Mutating a nanobody against an actinomycete acyl carrier protein

The target is an acyl carrier protein from Actinomycetes, a member of the family that holds growing acyl chains during fatty acid and polyketide synthesis.

Target sequence: MPEVDEIESVVREAVGKALRTTVDDWPVDRPLSEVPDGLFDSLAKLETVGLIERALATGPLAMDDAAAEFGTIASITSWVAGRT

Starting nanobody: QVQLQESGGGLVQPGGSLRLSCAASGSISSIYRMGWYRQVPGKERELVATIASGGSTKFADSARGRFTISRGNAKNTVYLQMNNLKPEDTAVYYCWSFSFYFFGDDTWGQGTQVTVSS

Folding the sequences together gives this model.
Amino acid sequence: MPEVDEIESVVREAVGKALRTTVDDWPVDRPLSEVPDGLFDSLAKLETVGLIERALATGPLAMDDAAAEFGTIASITSWVAGRT
Amino acid sequence: QVQLQESGGGLVQPGGSLRLSCAASGSISSIYRMGWYRQVPGKERELVATIASGGSTKFADSARGRFTISRGNAKNTVYLQMNNLKPEDTAVYYCWSFSFYFFGDDTWGQGTQVTVSS
């Protein structure tokens, strides 16, 4: 099983790729809705999940309510950790 | 771009062992995860084992306890040690890698045949 800090690192890389920037300095509890111009939208969230699935070799992750889980880096990390 | 080359496949009797090797070349610094999938003709490829750059591993249930996966010291080579092989392990084994280069890049080797037959 991957460690939580490995999962967070993957989440940060995936979010950064979806936003075409780096989020290395983004606080884990800071809302991603604060990304300028609404860039962390539903398409960016789907791209983020796709990258996480491939990087962690999980197969498809169940997305019952992705919007509710994708508020922060911390909540995405917890959501992924519960499914790996 | 990453290129993958498998080696070590072959014919072995049930209960035997094989060690597969996969060497990566090209843009290897961005590789996050490497490993092995296998495919029986007419079926989809299935995960066998993967290993992340930080060392965490993932195994299919069918491989757990019989197979091990490791990385070479230079981190551009991955090994799959397969022990106690069974006829149902017969398949083409593909090396696979995932990197975050560009917008995510999966790379596959050309495959190496493993045949377990008496």

The site is mostly helical. The target's Val10, Ala14, Leu51, Ala55 and Leu56 form a nonpolar surface among the charged Glu6, Glu13, Lys17 and Arg54, with Met1, Arg20 and Ala57 in neighboring loops. Numbering is sequential along each chain, with no antibody scheme. All structures and outcomes here are computed predictions, and none is a laboratory measurement.

Each variant is made from the best design so far, the reference, and compared with it; the starting nanobody is the first reference. Mutations are always in the nanobody, and the partners they contact belong to the target.

Tyrosine in place of Asp106, in CDR3, is predicted to weaken binding sharply. The aspartate forms a salt bridge with Arg54, which a neutral ring cannot reproduce. The variant has no reliable modelled position on the target, so the lost charge pair is only a likely explanation.

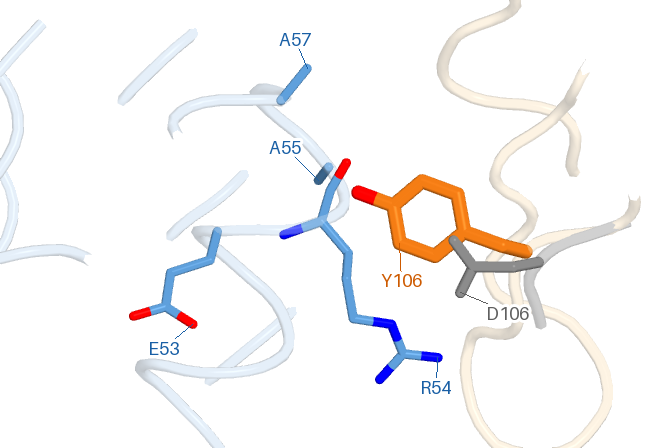
Tyrosine in place of Asp106, laid onto the reference pose near Glu53, Arg54, Ala55 and Ala57, with the old side chain gray, the new one orange and target residues blue. Each close-up shows one of several predicted models, with close polar atoms joined by dashes; the text follows the consensus of the predictions, so the two can differ.

Glutamate in place of Tyr101, with tyrosine in place of Phe103, is expected to enhance affinity. Tyr101 has no steady partner, whereas the glutamate forms a salt bridge with Lys17, and the ring at 103 rests on Arg20 as before. Nearby, the nanobody's Phe100 gains contact with Val10 but loses its backbone hydrogen bond to Lys17. The new charge pair is a plausible cause, though neither mutation is tested alone. Both enter the reference.

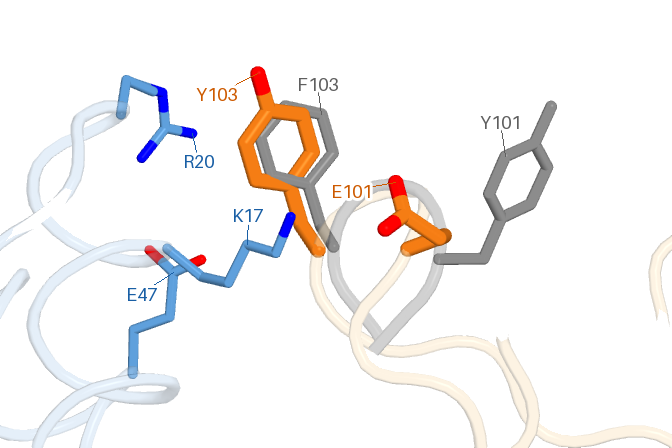
Glutamate in place of Tyr101 and tyrosine in place of Phe103, with the target's Lys17, Arg20 and Glu47.

With arginine in place of both Ser56 in CDR2 and Gly104 in CDR3, the nanobody is predicted to bind far worse. In the reference, the serine hydrogen-bonds to Glu6 and the glycine grazes Leu51 and Arg54. No dependable pose emerges. Either long side chain might crowd the interface, and Arg104 could also repel Arg54.

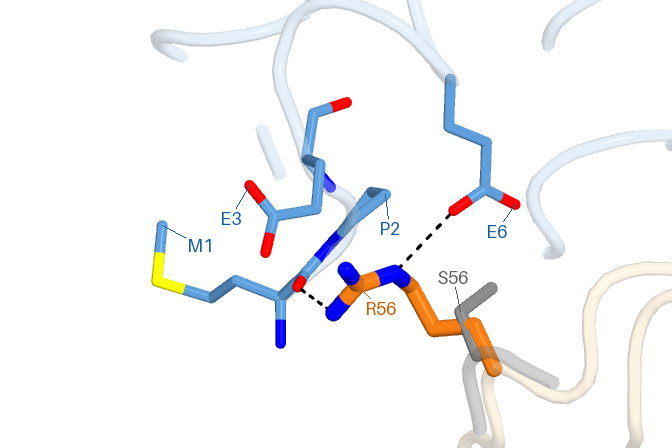
Arginine in place of Ser56, with the target's Met1, Pro2, Glu3 and Glu6.

Threonine in place of Lys58 in CDR2, with tryptophan in place of Phe100 in CDR3, is predicted to strengthen binding. The threonine gives up the lysine's contact with Ala57. The tryptophan covers the same residues as the phenylalanine, Val10, Glu13, Ala14, Lys17, Leu51 and Ala55, and the backbone hydrogen bond to Lys17 returns. A larger ring may fill this broad patch more fully, but the two effects cannot be separated. The variant becomes the reference.

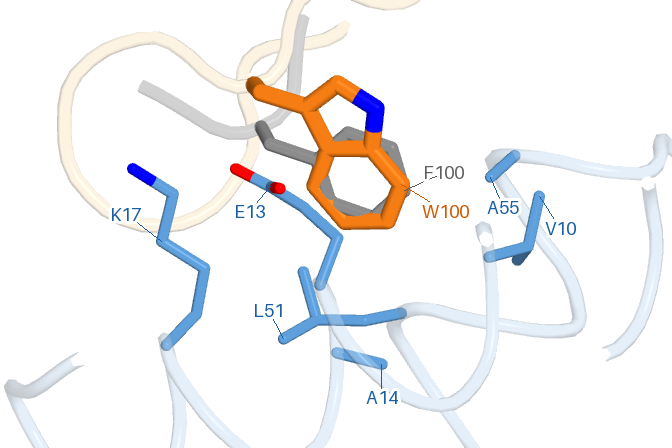
Tryptophan in place of Phe100, with the target's Val10, Glu13, Ala14, Lys17, Leu51 and Ala55.

Tryptophan in place of both Tyr32 in CDR1 and Tyr103 in CDR3 is expected to reduce affinity. Trp32 still lies against Val10 and Ala55, but it trades the tyrosine's hydrogen bond to Glu6 for simple packing there and a bond to the Ala55 backbone. Trp103 stays on Arg20 and adds a backbone hydrogen bond to Arg54, while the nanobody's Phe98 loses Leu51. The new bonds apparently do not make up for those losses.

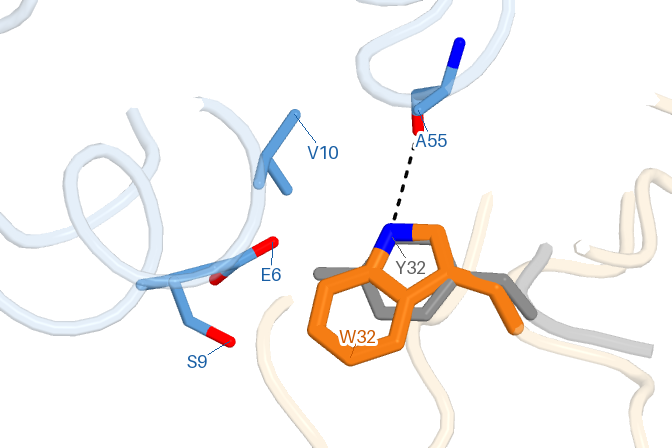
Tryptophan in place of Tyr32, with the target's Glu6, Ser9, Val10 and Ala55.

Valine in place of Tyr32, with phenylalanine in place of Trp100, is predicted to weaken binding greatly. The short valine reaches only Ala55, giving up Val10 and the hydrogen bond to Glu6. Phe100 keeps all the tryptophan's partners. The nanobody's Arg33 and Thr58 pick up Ala57, and Gly104 loses the backbone hydrogen bond it now makes to Arg54 in the reference. The clearest loss is at 32, although the smaller ring at 100 may contribute.

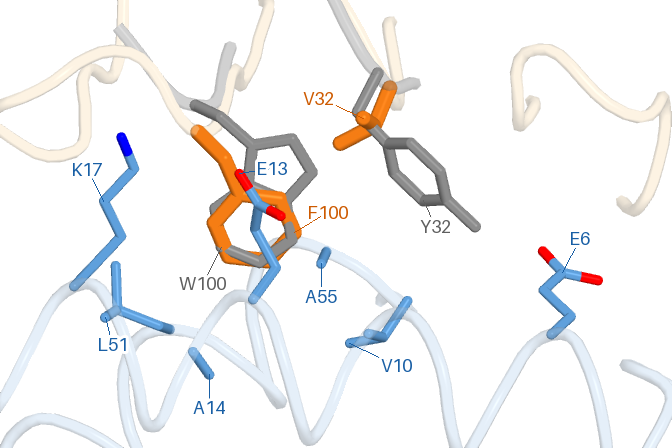
Valine in place of Tyr32 and phenylalanine in place of Trp100, with the target's Glu6, Val10, Ala14, Lys17, Leu51 and Ala55.

The variant with threonine in place of Ser56 is predicted to bind worse. Both residues hydrogen-bond to Glu6, so the contacts do not explain the result. The extra methyl group may simply fit poorly.

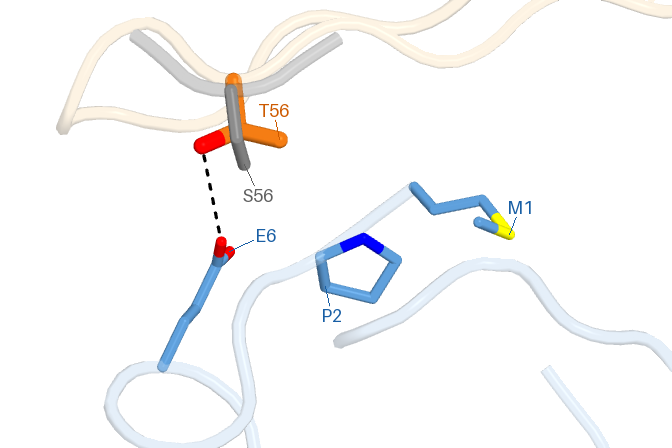
Threonine in place of Ser56, with the target's Met1, Pro2 and Glu6.

Methionine in place of Phe98, in CDR3, is expected to reduce affinity steeply. The phenylalanine lies against Leu51, Arg54 and Ala55, and the variant cannot be placed on the target with confidence. Methionine is also hydrophobic, which suggests that the flat, rigid shape of the ring matters here.

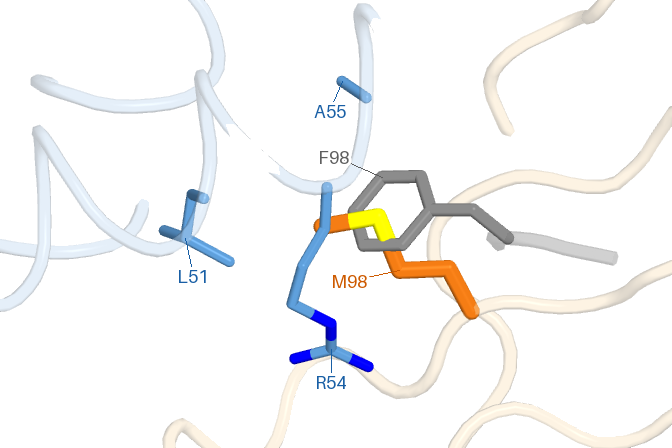
Methionine in place of Phe98, with the target's Leu51, Arg54 and Ala55.

Asparagine in place of Ser53, in CDR2, leaves predicted binding about the same. Neither side chain makes steady contact with the target, which probably explains the indifference. The reference keeps its serine.

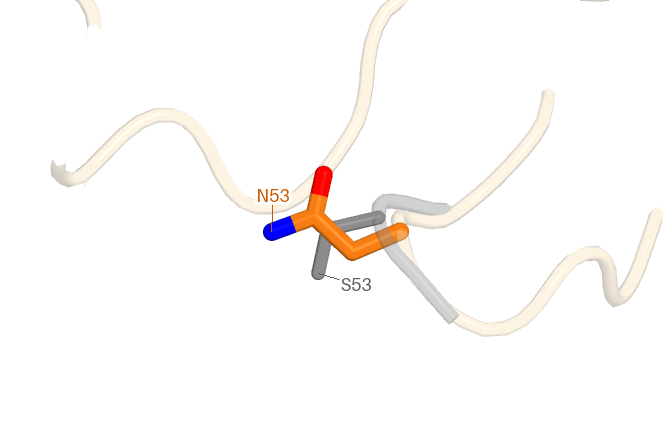
Asparagine in place of Ser53, with no target residue close enough to be drawn.

Arginine in place of Tyr32, together with asparagine in place of Arg33, is predicted to make the nanobody bind much worse. Arg32 only brushes Glu6, Ser9 and Val10, without the tyrosine's hydrogen bond or packing. Asn33 touches Ala55 and keeps the bond to its backbone, but loses the salt bridge with Glu6 and the contact with Leu56. The nanobody's Thr50 gains Ala57 and Ser56 gains Pro2. Moving the positive charge one position along seems not to preserve CDR1's hold on Glu6.

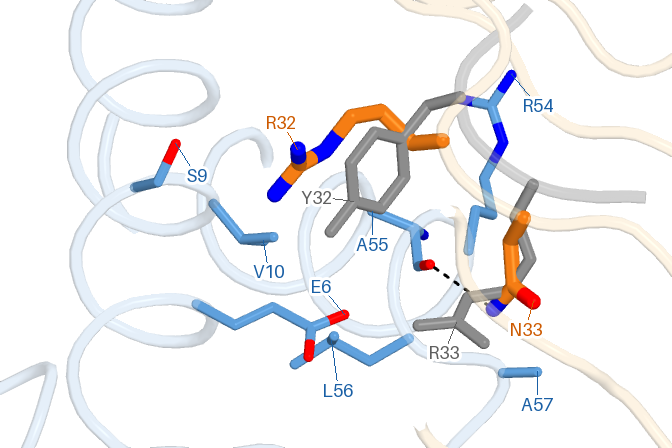
Arginine in place of Tyr32 and asparagine in place of Arg33, with the target's Glu6, Ser9, Val10, Ala55 and Leu56.

Proline in place of Asp105, in CDR3, is expected to reduce affinity. Either residue only skims Arg54, but the neighbors change: Gly104 loses its backbone hydrogen bond to Arg54, and Phe102 takes over from Tyr103 against Arg20. Proline restricts the backbone and probably bends this stretch into a less suitable shape.

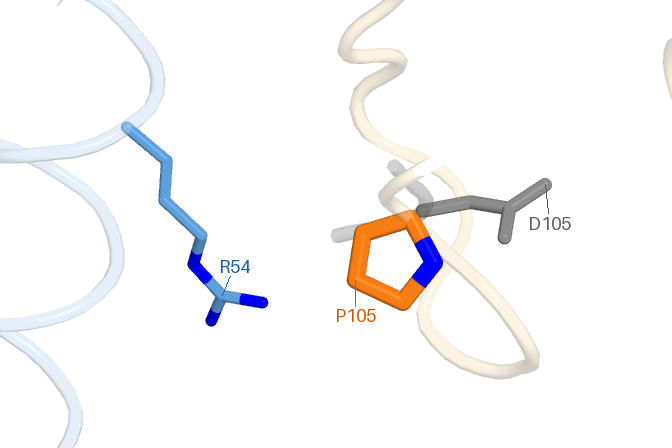
Proline in place of Asp105, with the target's Arg54.

Methionine in place of Ser56 is predicted to weaken binding. The longer side chain lies along Pro2, Glu3 and Glu6 but cannot supply the serine's hydrogen bond to Glu6. Nonpolar contact with this acidic edge looks like a poor exchange for a small hydroxyl.

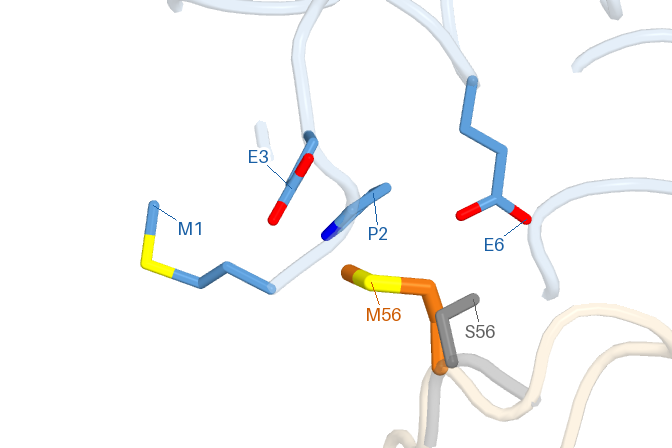
Methionine in place of Ser56, with the target's Met1, Pro2, Glu3 and Glu6.

With tyrosine in place of Ser56 and aspartate in place of Tyr103, expected affinity falls a long way. Tyr56 rests on Met1 and Pro2 instead of bonding to Glu6, and the nanobody's Arg33 loses its salt bridge with Glu6 while gaining Ala57. Asp103 replaces ring packing on Arg20 with a salt bridge. Among the backbone hydrogen bonds, Glu101 gains one to Lys17 and Gly104 loses its own to Arg54. The disruption around Glu6 may outweigh the new charge pair, whose own effect is unknown.

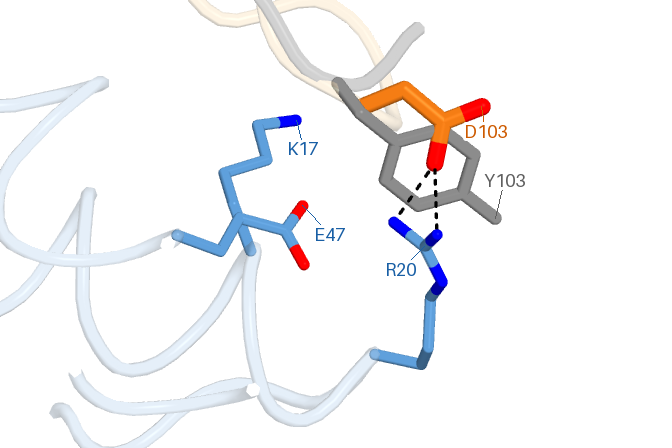
Aspartate in place of Tyr103, with the target's Lys17, Arg20 and Glu47.

Arginine in place of Tyr103, with aspartate in place of Gly104, is predicted to bind worse. Arg103 leaves Arg20 and hardly reaches Lys17, while Asp104 loses the glycine's backbone bond to Arg54 and finds no steady partner. The nanobody's Asp105 gains salt bridges with Lys17 and Arg54, but Trp100 no longer packs against Lys17. The loop seems to rearrange, and again added charge pairs do not bring a predicted gain.

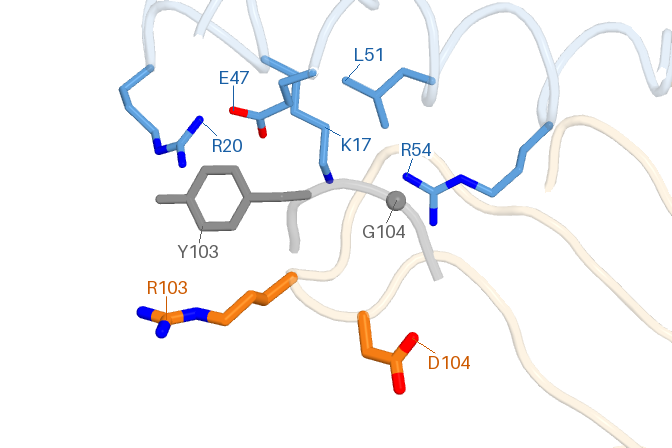
Arginine in place of Tyr103 and aspartate in place of Gly104, with the target's Lys17, Arg20, Leu51 and Arg54.

Leucine in place of Phe98, with proline in place of Gly104, is predicted to weaken binding severely. The variant has no trustworthy pose. Leucine removes the ring that covers Leu51, Arg54 and Ala55, and proline constrains a backbone that bonds to Arg54 in the reference. Either could be responsible.

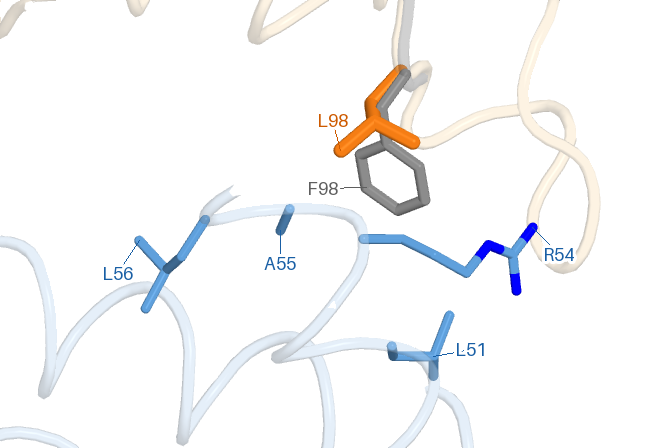
Leucine in place of Phe98, laid onto the reference pose beside the target's Leu51, Arg54, Ala55 and Leu56.

Tyrosine in place of Thr50, in CDR2, is expected to reduce affinity drastically. The threonine only just meets Ala57, so it has little contact to lose. With no settled pose for the variant, the best guess is that the ring is too bulky for the space.

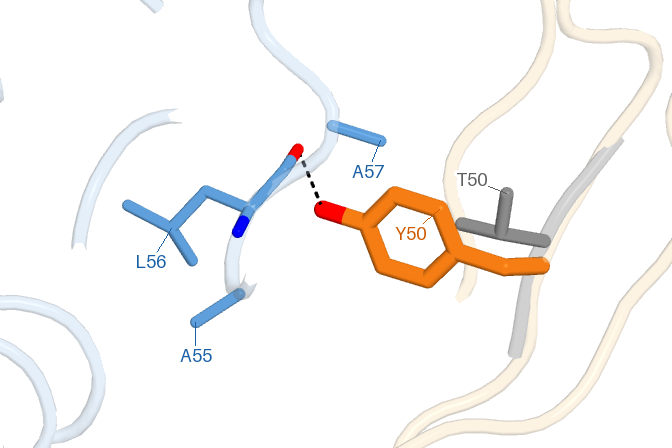
Tyrosine in place of Thr50, with the target's Ala55, Leu56 and Ala57.

Proline in place of Phe102, in CDR3, is predicted to strengthen binding. Both residues merely graze Lys17, so the effect is probably indirect. The nanobody's Trp96 now packs against Arg54, and Glu101 regains a salt bridge with Lys17 that is absent from the reference. At the same time, Glu101 comes close to the like-charged Glu13, and Trp100 loses its backbone bond to Lys17. Proline may hold the loop in a shape that suits the site overall. This mutation is carried forward.

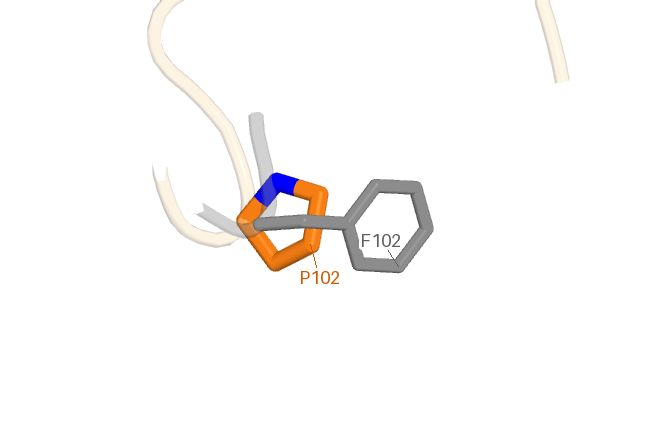
Proline in place of Phe102, with no target residue close enough to be drawn.

The variant with threonine in place of Phe98 is predicted to bind far worse. It adopts a different pose, in which the threonine touches Arg54 but neither Leu51 nor Ala55. As with methionine, the result suggests that the ring helps seat the whole nanobody.

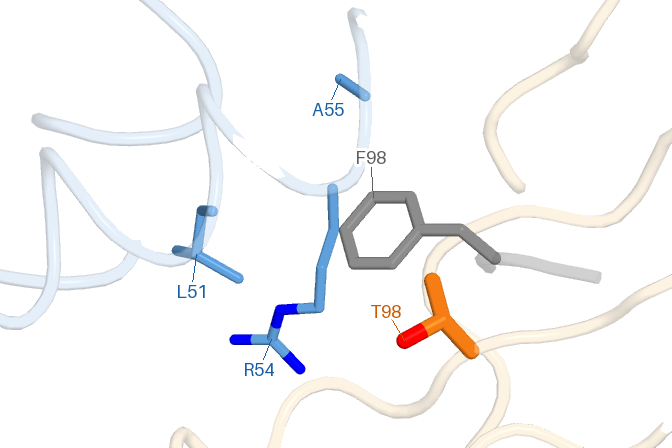
Threonine in place of Phe98, with the target's Leu51, Arg54 and Ala55.

Valine in place of Trp100 is expected to reduce affinity greatly. The tryptophan spans the surface from Val10 and Lys17 across to Leu51 and Ala55, and the variant finds no convincing pose. Valine is presumably too small to cover that patch.

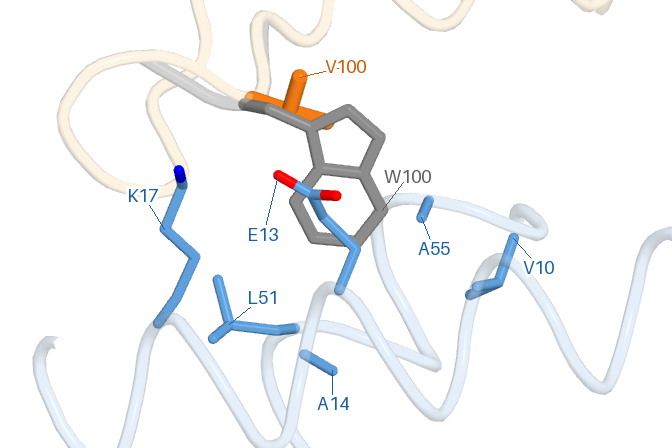
Valine in place of Trp100, laid onto the reference pose beside the target's Val10, Glu13, Ala14, Lys17, Leu51 and Ala55.

The best design overall is the variant that introduces Pro102, which also carries Thr58, Trp100, Glu101 and Tyr103. It is predicted to bind far better than the starting nanobody, although its modelled interface is only moderately certain.

Final nanobody: QVQLQESGGGLVQPGGSLRLSCAASGSISSIYRMGWYRQVPGKERELVATIASGGSTTFADSARGRFTISRGNAKNTVYLQMNNLKPEDTAVYYCWSFSWEPYGDDTWGQGTQVTVSS

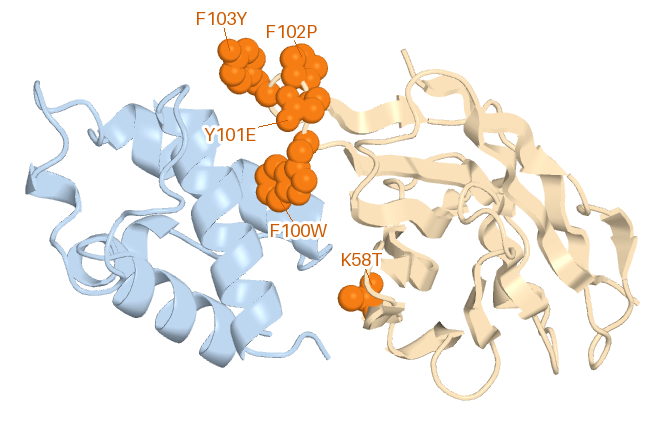
The whole final complex, with the target pale blue, the nanobody pale orange and the side chains that differ from the start as orange spheres.

For this target, the predictions favor aromatic rings in CDR3: phenylalanine at 98 over Leu51, Arg54 and Ala55, and a large ring at 100, tryptophan in the best design, over the patch around Val10, Ala14 and Leu51. They favor Tyr32, Arg33 and the small Ser56 as polar partners for Glu6. At the basic rim they favor Asp106 against Arg54 and, as a jointly tested pair, Glu101 against Lys17 with Tyr103 on Arg20. Within the loop, proline at 102 and glycine at 104 are preferred. The changes they disfavor are non-aromatic side chains at 98 or 100, added bulk at 50 or 56, proline at 105, and new contacts gained at the cost of the bonds to Glu6.